The target is a YcfA family protein: MPKLPIISGKKAVQTLEKMGFVQSRQTGSHVVLKKLTSEGDIVCVVPLHRELRIGTLSGIIKQAQITANDFIRHL

The starting nanobody, numbered sequentially along its chain: QVKLQESGGGLVQPGGSLRLSCASSVPVSSLKMMGWYRQAPGKQRELVAGILSSGTTLYADSVKGRFTISRDDAKNTVFLQMNSLTTEDTAVYYCNAVLRRGGDLSRYWGQGTQVTVSS

Folding the sequences together gives this model.
């Protein structure tokens, strides 16, 4: 796994949007995003922190069912 | 609700170009996303390109650099310019719109337009 950068929740949301995710709703300080696939929606949840902990970002990437390399390419 | 009408499909030789259009019955600026999916025989439907309300565009890796999505808010229309077509681009292309409705996302589909790339 490549080294993940320190980024904001807002930047993570923007990056996921470039990968086909659409903001579904915001629940408090979290944004729910969805991407349509042939097997249904992939759902991930992003906290809108000014800085995401690396463990949190890694979890978002896993939830989004993408690779860290692909995520970094879309920053 | 949201009605989508595709046009511009057809038969084209490899290396050729086509321009797809999708007219929306509602303002395109009111939609969370509009885009194009495609489905080839025996394969699953896949996202090709999309444009978000913010203007952010996205593309499948297989079409990057060859396809361009754009939006004309005055005409309520989204376009897909497809250049350098190959036989692997042969598919039915579906326009898709995403709207937030009732606390979640609703998706609307056009009827599809056939694109055939053959020598």
């Amino acid at each position: 796994m490549p080294k993940l950068p320190i980024i904001s929740g807002k930047k993570a949301v923007q990056t996921l949007e470039k990968m086909g995710f659409v903001q579904s709703r915001q629940t408090g300080s979290h944004v729910v995003l969805k991407k349509l696939t042939s097997e249904g929606d992939i759902v991930c949840v992003v906290p809108l922190h000014r800085e995401l902990r690396i463990g949190t970002l890694s979890g978002i990437i896993k939830q989004a069912q993408i690779t860290a390399n692909d995520f970094i390419r879309h920053l | 609700q949201v009605k989508l009408q595709e046009s511009g499909g057809g038969l084209v030789q490899p290396g050729g170009s086509l321009r797809l259009s999708c007219a929306s019955s509602v303002p395109v600026s009111s939609l969370k996303m509009m885009g194009w999916y495609r489905q080839a025989p025996g394969k699953q439907r896949e996202l090709v390109a999309g444009i978000l309300s913010s203007g952010t565009t996205l593309y499948a890796d297989s079409v990057k650099g060859r396809f361009t999505i754009s939006r004309d808010d005055a005409k309520n229309t989204v376009f897909l310019q497809m250049n350098s077509l190959t036989t692997e681009d042969t598919a039915v292309y579906y326009c898709n719109a995403v709207l937030r409705r009732g606390g979640d996302l609703s998706r609307y589909w056009g009827q599809g337009t056939q694109v055939t790339v053959s020598s």

All structures here are computed rather than measured, and each change in binding reflects how a prediction rates that variant's interface.

## Design 1: L52F + R107L

Is the L52F + R107L variant predicted to bind more strongly than the starting nanobody?

Result: No, it appears to bind much more weakly. The nanobody's Leu52, in CDR2, rests against the target's Glu17, while Arg107, in CDR3, lies on Leu36 and forms a salt bridge with Asp41. Leucine cannot keep that charge pairing, but the variant has no reliable pose to show which substitution hurts.

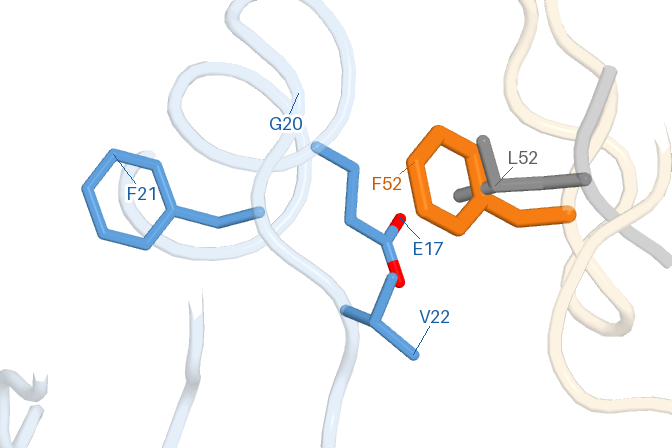
L52F near Glu17 and Val22, with the old side chain gray, the new one orange and target residues blue. Only one of the repeated predictions is pictured each time, with dashes for its possible hydrogen bonds; the text goes by what most predictions agree on, which may be fewer bonds.

## Design 2: L52R

Is L52R deleterious to predicted binding?

Result: Yes, deleterious. Arginine could in principle pair with the target's Glu17, but the complex is not confidently modelled. A nearby opposite charge seems insufficient to replace leucine's packing.

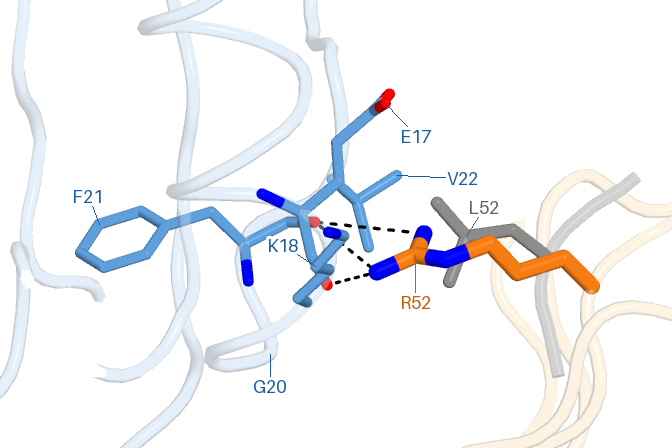
L52R beside the target's Glu17 and Lys18.

## Design 3: L58T + L105F

How does L58T + L105F stack up against the current lead, still the starting nanobody?

Result: Behind it in predicted binding. Leu58, in CDR2, touches the target's Gly20, and Leu105, in CDR3, covers Val22 and Ser24. One shrinks and the other grows, and with the pose uncertain, neither can be singled out.

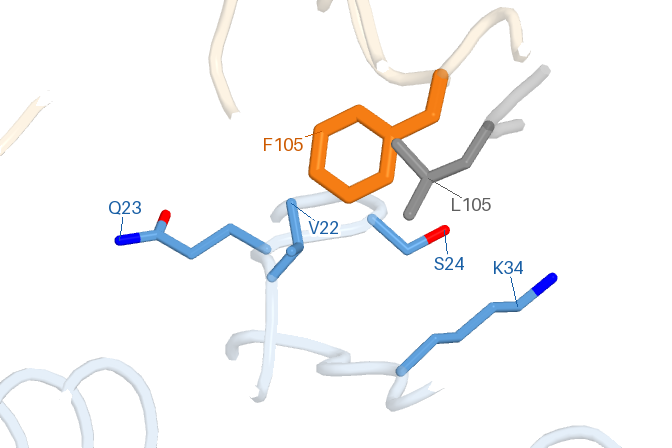
L105F near the target's Val22, Ser24 and Lys34.

## Design 4: M33F

Is the M33F variant expected to bind more strongly?

Result: No, it appears to bind more weakly. Met33, in CDR1, leans on the target's Val22. No dependable pose emerges, though a rigid ring may fit here less easily than a flexible chain.

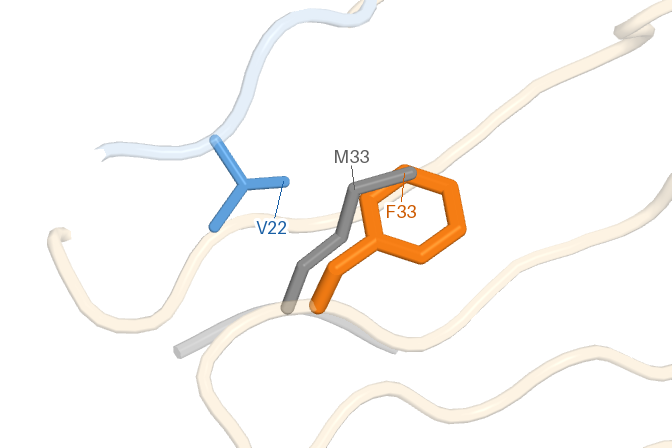
M33F next to the target's Val22.

## Design 5: V98I + R107P

Does V98I + R107P harm predicted binding?

Result: Yes, it does. Val98, in CDR3, only grazes the target's Val22. Proline at 107 gives up the salt bridge to Asp41 and constrains the backbone, but the model is too unsure of the complex to confirm a cause.

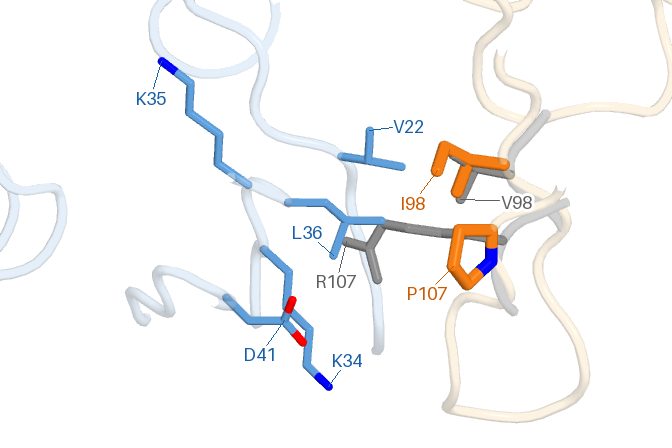
V98I + R107P around the target's Val22, Leu36 and Asp41.

## Design 6: L105Y

How does L105Y compare with the current lead?

Result: Far behind it in predicted binding. The nanobody no longer docks convincingly. Tyrosine may be too bulky for leucine's place over the target's Val22 and Ser24, which would also fit the setback with phenylalanine in design 3.

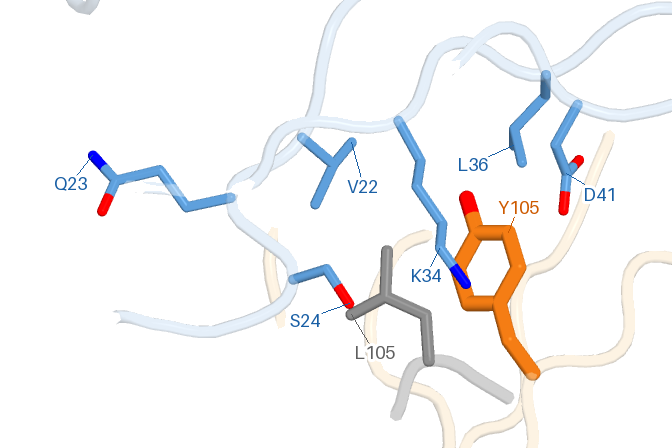
L105Y near the target's Val22, Ser24 and Leu36.

## Design 7: L52F + R107M

Is the L52F + R107M variant predicted to bind more strongly?

Result: No, it appears much weaker. Methionine keeps arginine's long shape but lacks the charge to pair with the target's Asp41. As in design 1, the pose is unreliable, and Phe52 could equally be responsible.

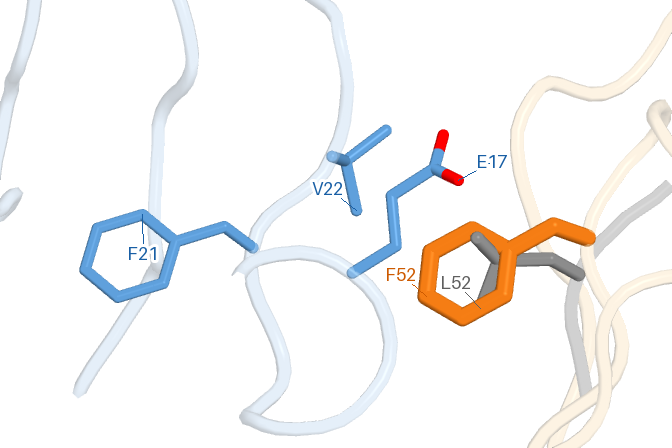
L52F beside the target's Glu17, Phe21 and Val22.

## Design 8: M33R + R107Q

Is M33R + R107Q deleterious to predicted binding?

Result: No, it is strongly advantageous, and this becomes the current lead. Arg33 keeps methionine's contact with the target's Val22 and adds a hydrogen bond to the backbone of Gly20, suiting a spot where a nonpolar side chain adjoins a polar backbone. Gln107 stays on Leu36 without the Asp41 salt bridge, so that bridge is evidently dispensable here.

The nanobody's Val98 and Leu105 now also reach Leu36, while framework residues Tyr37 and Gln44 let go of Leu36 and Ser38, respectively. The gain belongs to the two substitutions jointly.

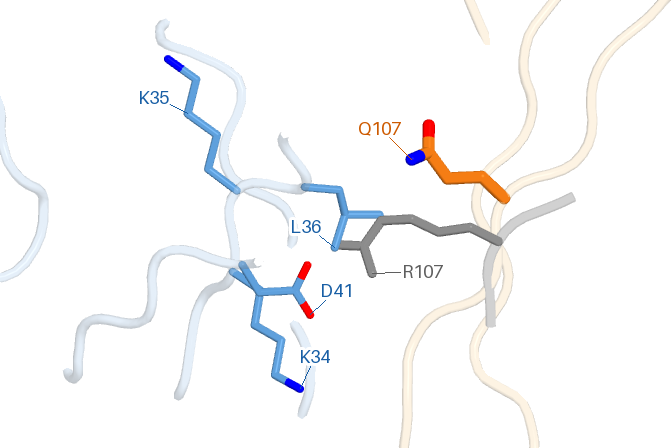
R107Q near the target's Lys34, Leu36 and Asp41.

## Design 9: K32G + L105V

Where does K32G + L105V stand against the current lead?

Result: Far behind it in predicted binding. Lys32, in CDR1, touches the target's Val22, and Leu105 now spans Val22, Ser24, Lys34 and Leu36. Trimming both probably removes useful packing, although there is no trustworthy pose to check.

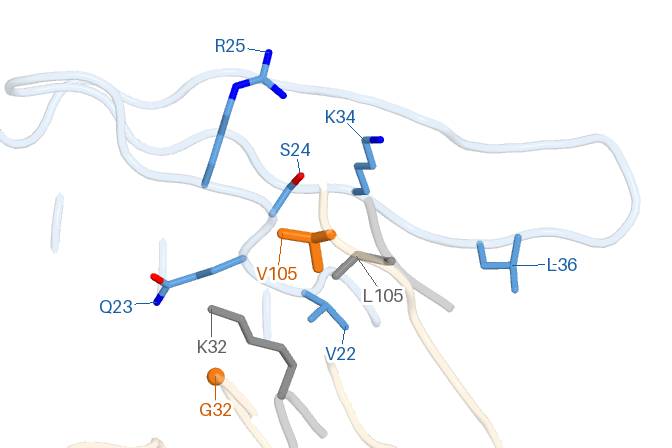
K32G + L105V facing the target's Val22, Ser24, Lys34 and Leu36.

## Design 10: T56K + G103L

Is the T56K + G103L variant expected to bind more strongly?

Result: No, it appears to bind far more weakly. Thr56, in CDR2, meets the target's Lys18, and Gly103, in CDR3, just brushes Ser24. Repulsion between lysines or the loss of a flexible glycine could be the reason, but the placement is too uncertain to tell.

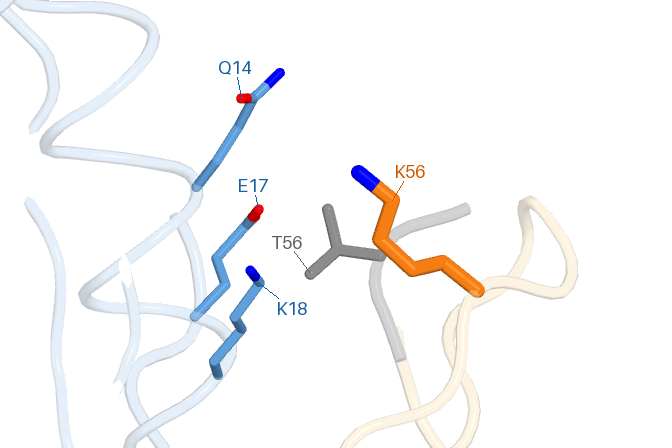
T56K near the target's Gln14, Glu17 and Lys18.

## Design 11: T56L + S106A

Does T56L + S106A hurt predicted binding?

Result: No, it helps, and both substitutions join the current lead. Leu56 sits against the target's Lys18 as threonine did, and may better cover the hydrocarbon stem of that lysine. CDR3 position 106 makes no consistent target contact as serine or alanine, though an indirect contribution remains possible.

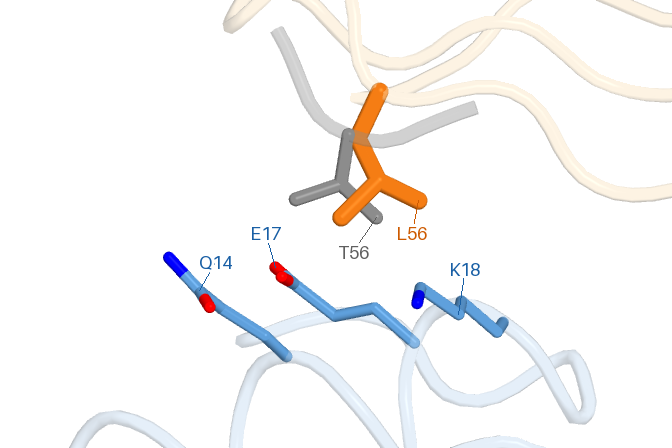
T56L alongside the target's Glu17 and Lys18.

## Design 12: Q107L

How does Q107L stack up against the current lead?

Result: Far behind it in predicted binding. Leucine touches the target's Leu36 just as glutamine does, but the nanobody's Val98 loses its contact with that residue. This hints at a shift in CDR3, without fully explaining so large a drop.

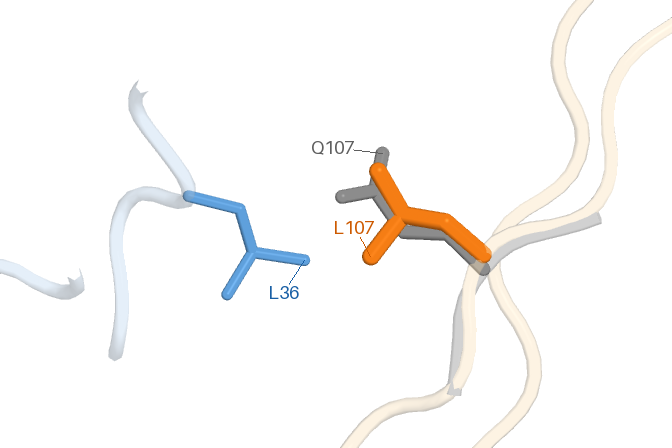
Q107L against the target's Leu36.

## Design 13: L58Q

Is the L58Q variant predicted to bind more strongly?

Result: Yes, it appears to, and it takes over as the current lead. Leu58 in the previous lead rests on the target's Lys18. Gln58 instead lies against Gly20 and hydrogen bonds to the backbone of Glu17 and Phe21. Its amide can engage backbone groups where the target's helix gives way to a loop, which leucine cannot.

In the framework, Tyr37 gains a hydrogen bond to the backbone of the target's Leu36, Lys64 gains one to His74, and Gln44 meets Glu39. Meanwhile, Lys32 leaves Val22.

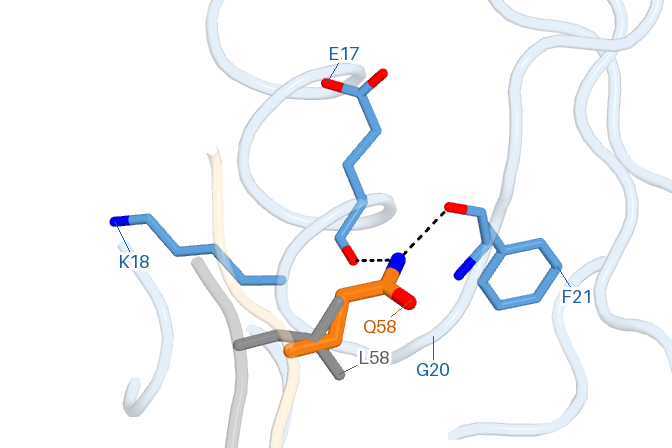
L58Q among the target's Glu17, Lys18, Gly20 and Phe21.

## Design 14: R33M + L56T

Is R33M + L56T, which restores two starting residues, deleterious to predicted binding?

Result: Yes, severely. Met33 still touches the target's Val22 but loses the hydrogen bond to Gly20, while Thr56 meets Glu17 and Lys18 as leucine did. The nanobody's Tyr37 and Gln58 also lose their bonds to the backbone of Leu36 and Phe21. Arg33 and Leu56 appear valuable as a pair, with their individual shares unknown.

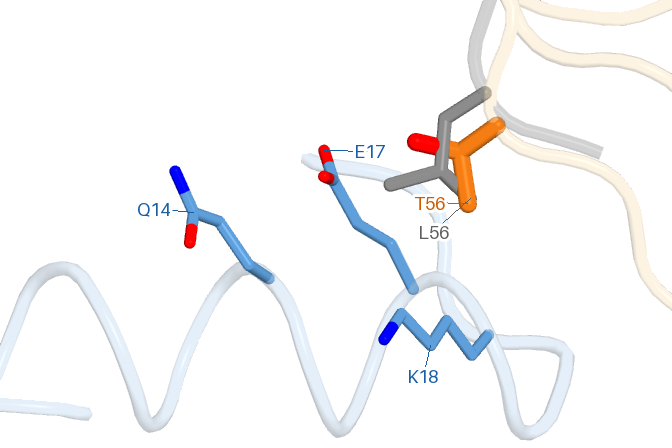
L56T near the target's Gln14, Glu17 and Lys18.

## Design 15: L52F + R100M

How does L52F + R100M fare against the current lead?

Result: Far behind it in predicted binding. Phe52 reaches the target's Val22 as well as Glu17, but Met100, in CDR3, merely touches Ser24 where arginine hydrogen bonds to its backbone. Framework bonds to Leu36 and Glu39 also disappear. Added contacts, including Lys32 with Val22 and the Gln23 backbone, apparently do not compensate.

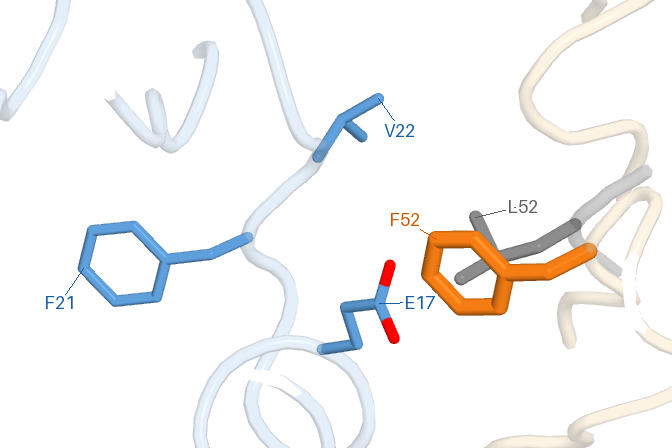
L52F with the target's Glu17, Phe21 and Val22.

## Design 16: L52N

Is the L52N variant expected to bind more strongly?

Result: No, it appears much weaker. Asparagine is close to leucine in size but polar, and it hardly reaches the target's Glu17. Hydrogen bonds from Arg33 to Gly20, Tyr37 to Leu36 and Gln44 to Glu39 are lost too, suggesting that Leu52 helps seat the wider interface.

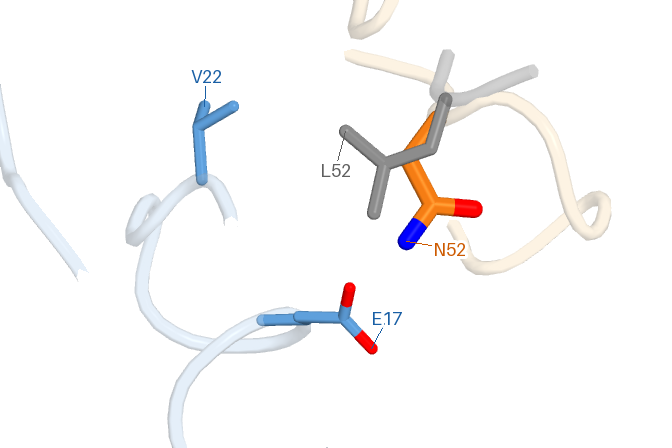
L52N near the target's Glu17 and Val22.

## Design 17: L56I + Q58Y

Is L56I + Q58Y deleterious to predicted binding?

Result: No, it is neutral, and the current lead stays. Ile56 keeps leucine's contacts with the target's Glu17 and Lys18. Tyr58 trades glutamine's backbone hydrogen bonds for packing across Lys18, Met19 and Gly20, while the nanobody gains hydrogen bonds to Ser24 and Ser38 elsewhere. These gains may offset the losses.

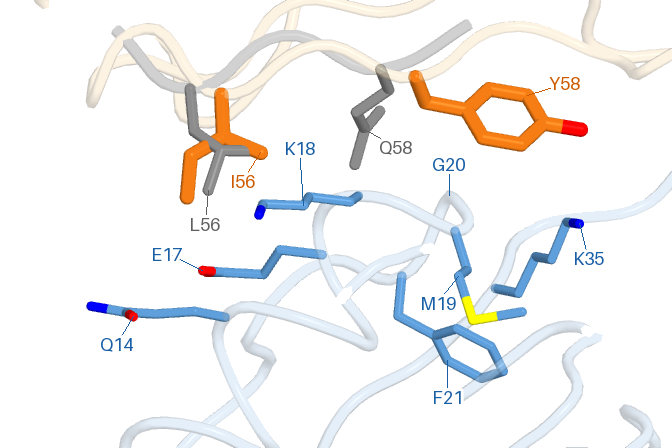
L56I + Q58Y along the target's Glu17, Lys18, Met19 and Gly20.

## Design 18: V98G + R100K

How does V98G + R100K stack up against the current lead?

Result: Far behind it in predicted binding. Glycine removes the side chain that rests on the target's Leu36, and lysine may not reproduce arginine's hydrogen bond to the Ser24 backbone. Lacking a credible pose, the two effects cannot be separated.

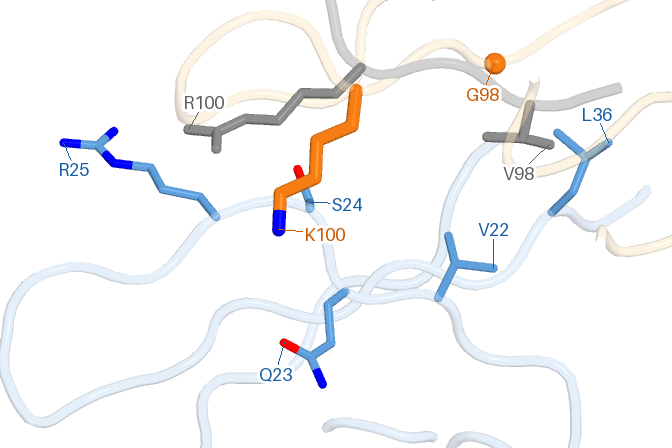
V98G + R100K near the target's Val22, Ser24 and Leu36.

## What this target wants

The best design overall is design 13, carrying M33R + T56L + L58Q + S106A + R107Q. It has a confidently modelled interface and is predicted to bind far better than the starting nanobody.

Its sequence: QVKLQESGGGLVQPGGSLRLSCASSVPVSSLKRMGWYRQAPGKQRELVAGILSSGLTQYADSVKGRFTISRDDAKNTVFLQMNSLTTEDTAVYYCNAVLRRGGDLAQYWGQGTQVTVSS

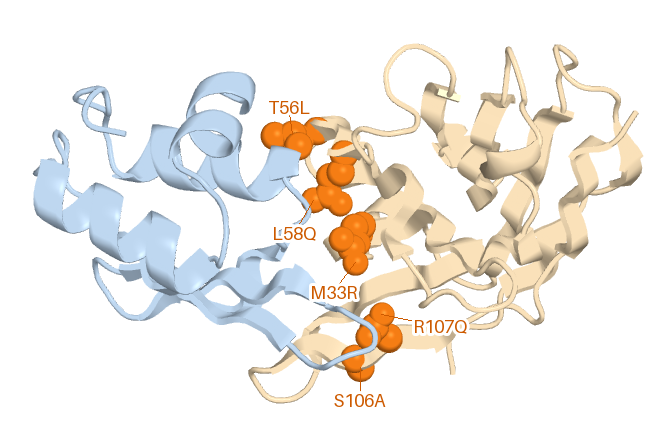
The final complex, with the target pale blue, the nanobody pale orange and side chains that differ from the start as orange spheres.

Along the target's helix at Glu17 and Lys18, the predictions favor aliphatic side chains: leucine at nanobody position 52, and leucine or perhaps isoleucine at 56. Around Gly20 and Phe21, they favor long polar side chains that reach the backbone, Arg33 and Gln58, though tyrosine at 58 does about as well alongside Ile56.

On the target's strands, the favored design gathers Val98, Leu105 and Gln107 around Leu36, with Leu105 also covering Val22. Arg100 bonds to the Ser24 backbone and Asp104 pairs with Lys34. Framework residues Tyr37, Gln44 and Lys64 add hydrogen bonds, although neither they nor Asp104 are tested by substitution.

The predictions argue against arginine or asparagine at 52, phenylalanine at 33, tyrosine at 105 and leucine at 107. Phenylalanine at 52 and replacements for Val98 or Arg100 also fare poorly, but only ever appear with a second substitution, so those cautions are less certain.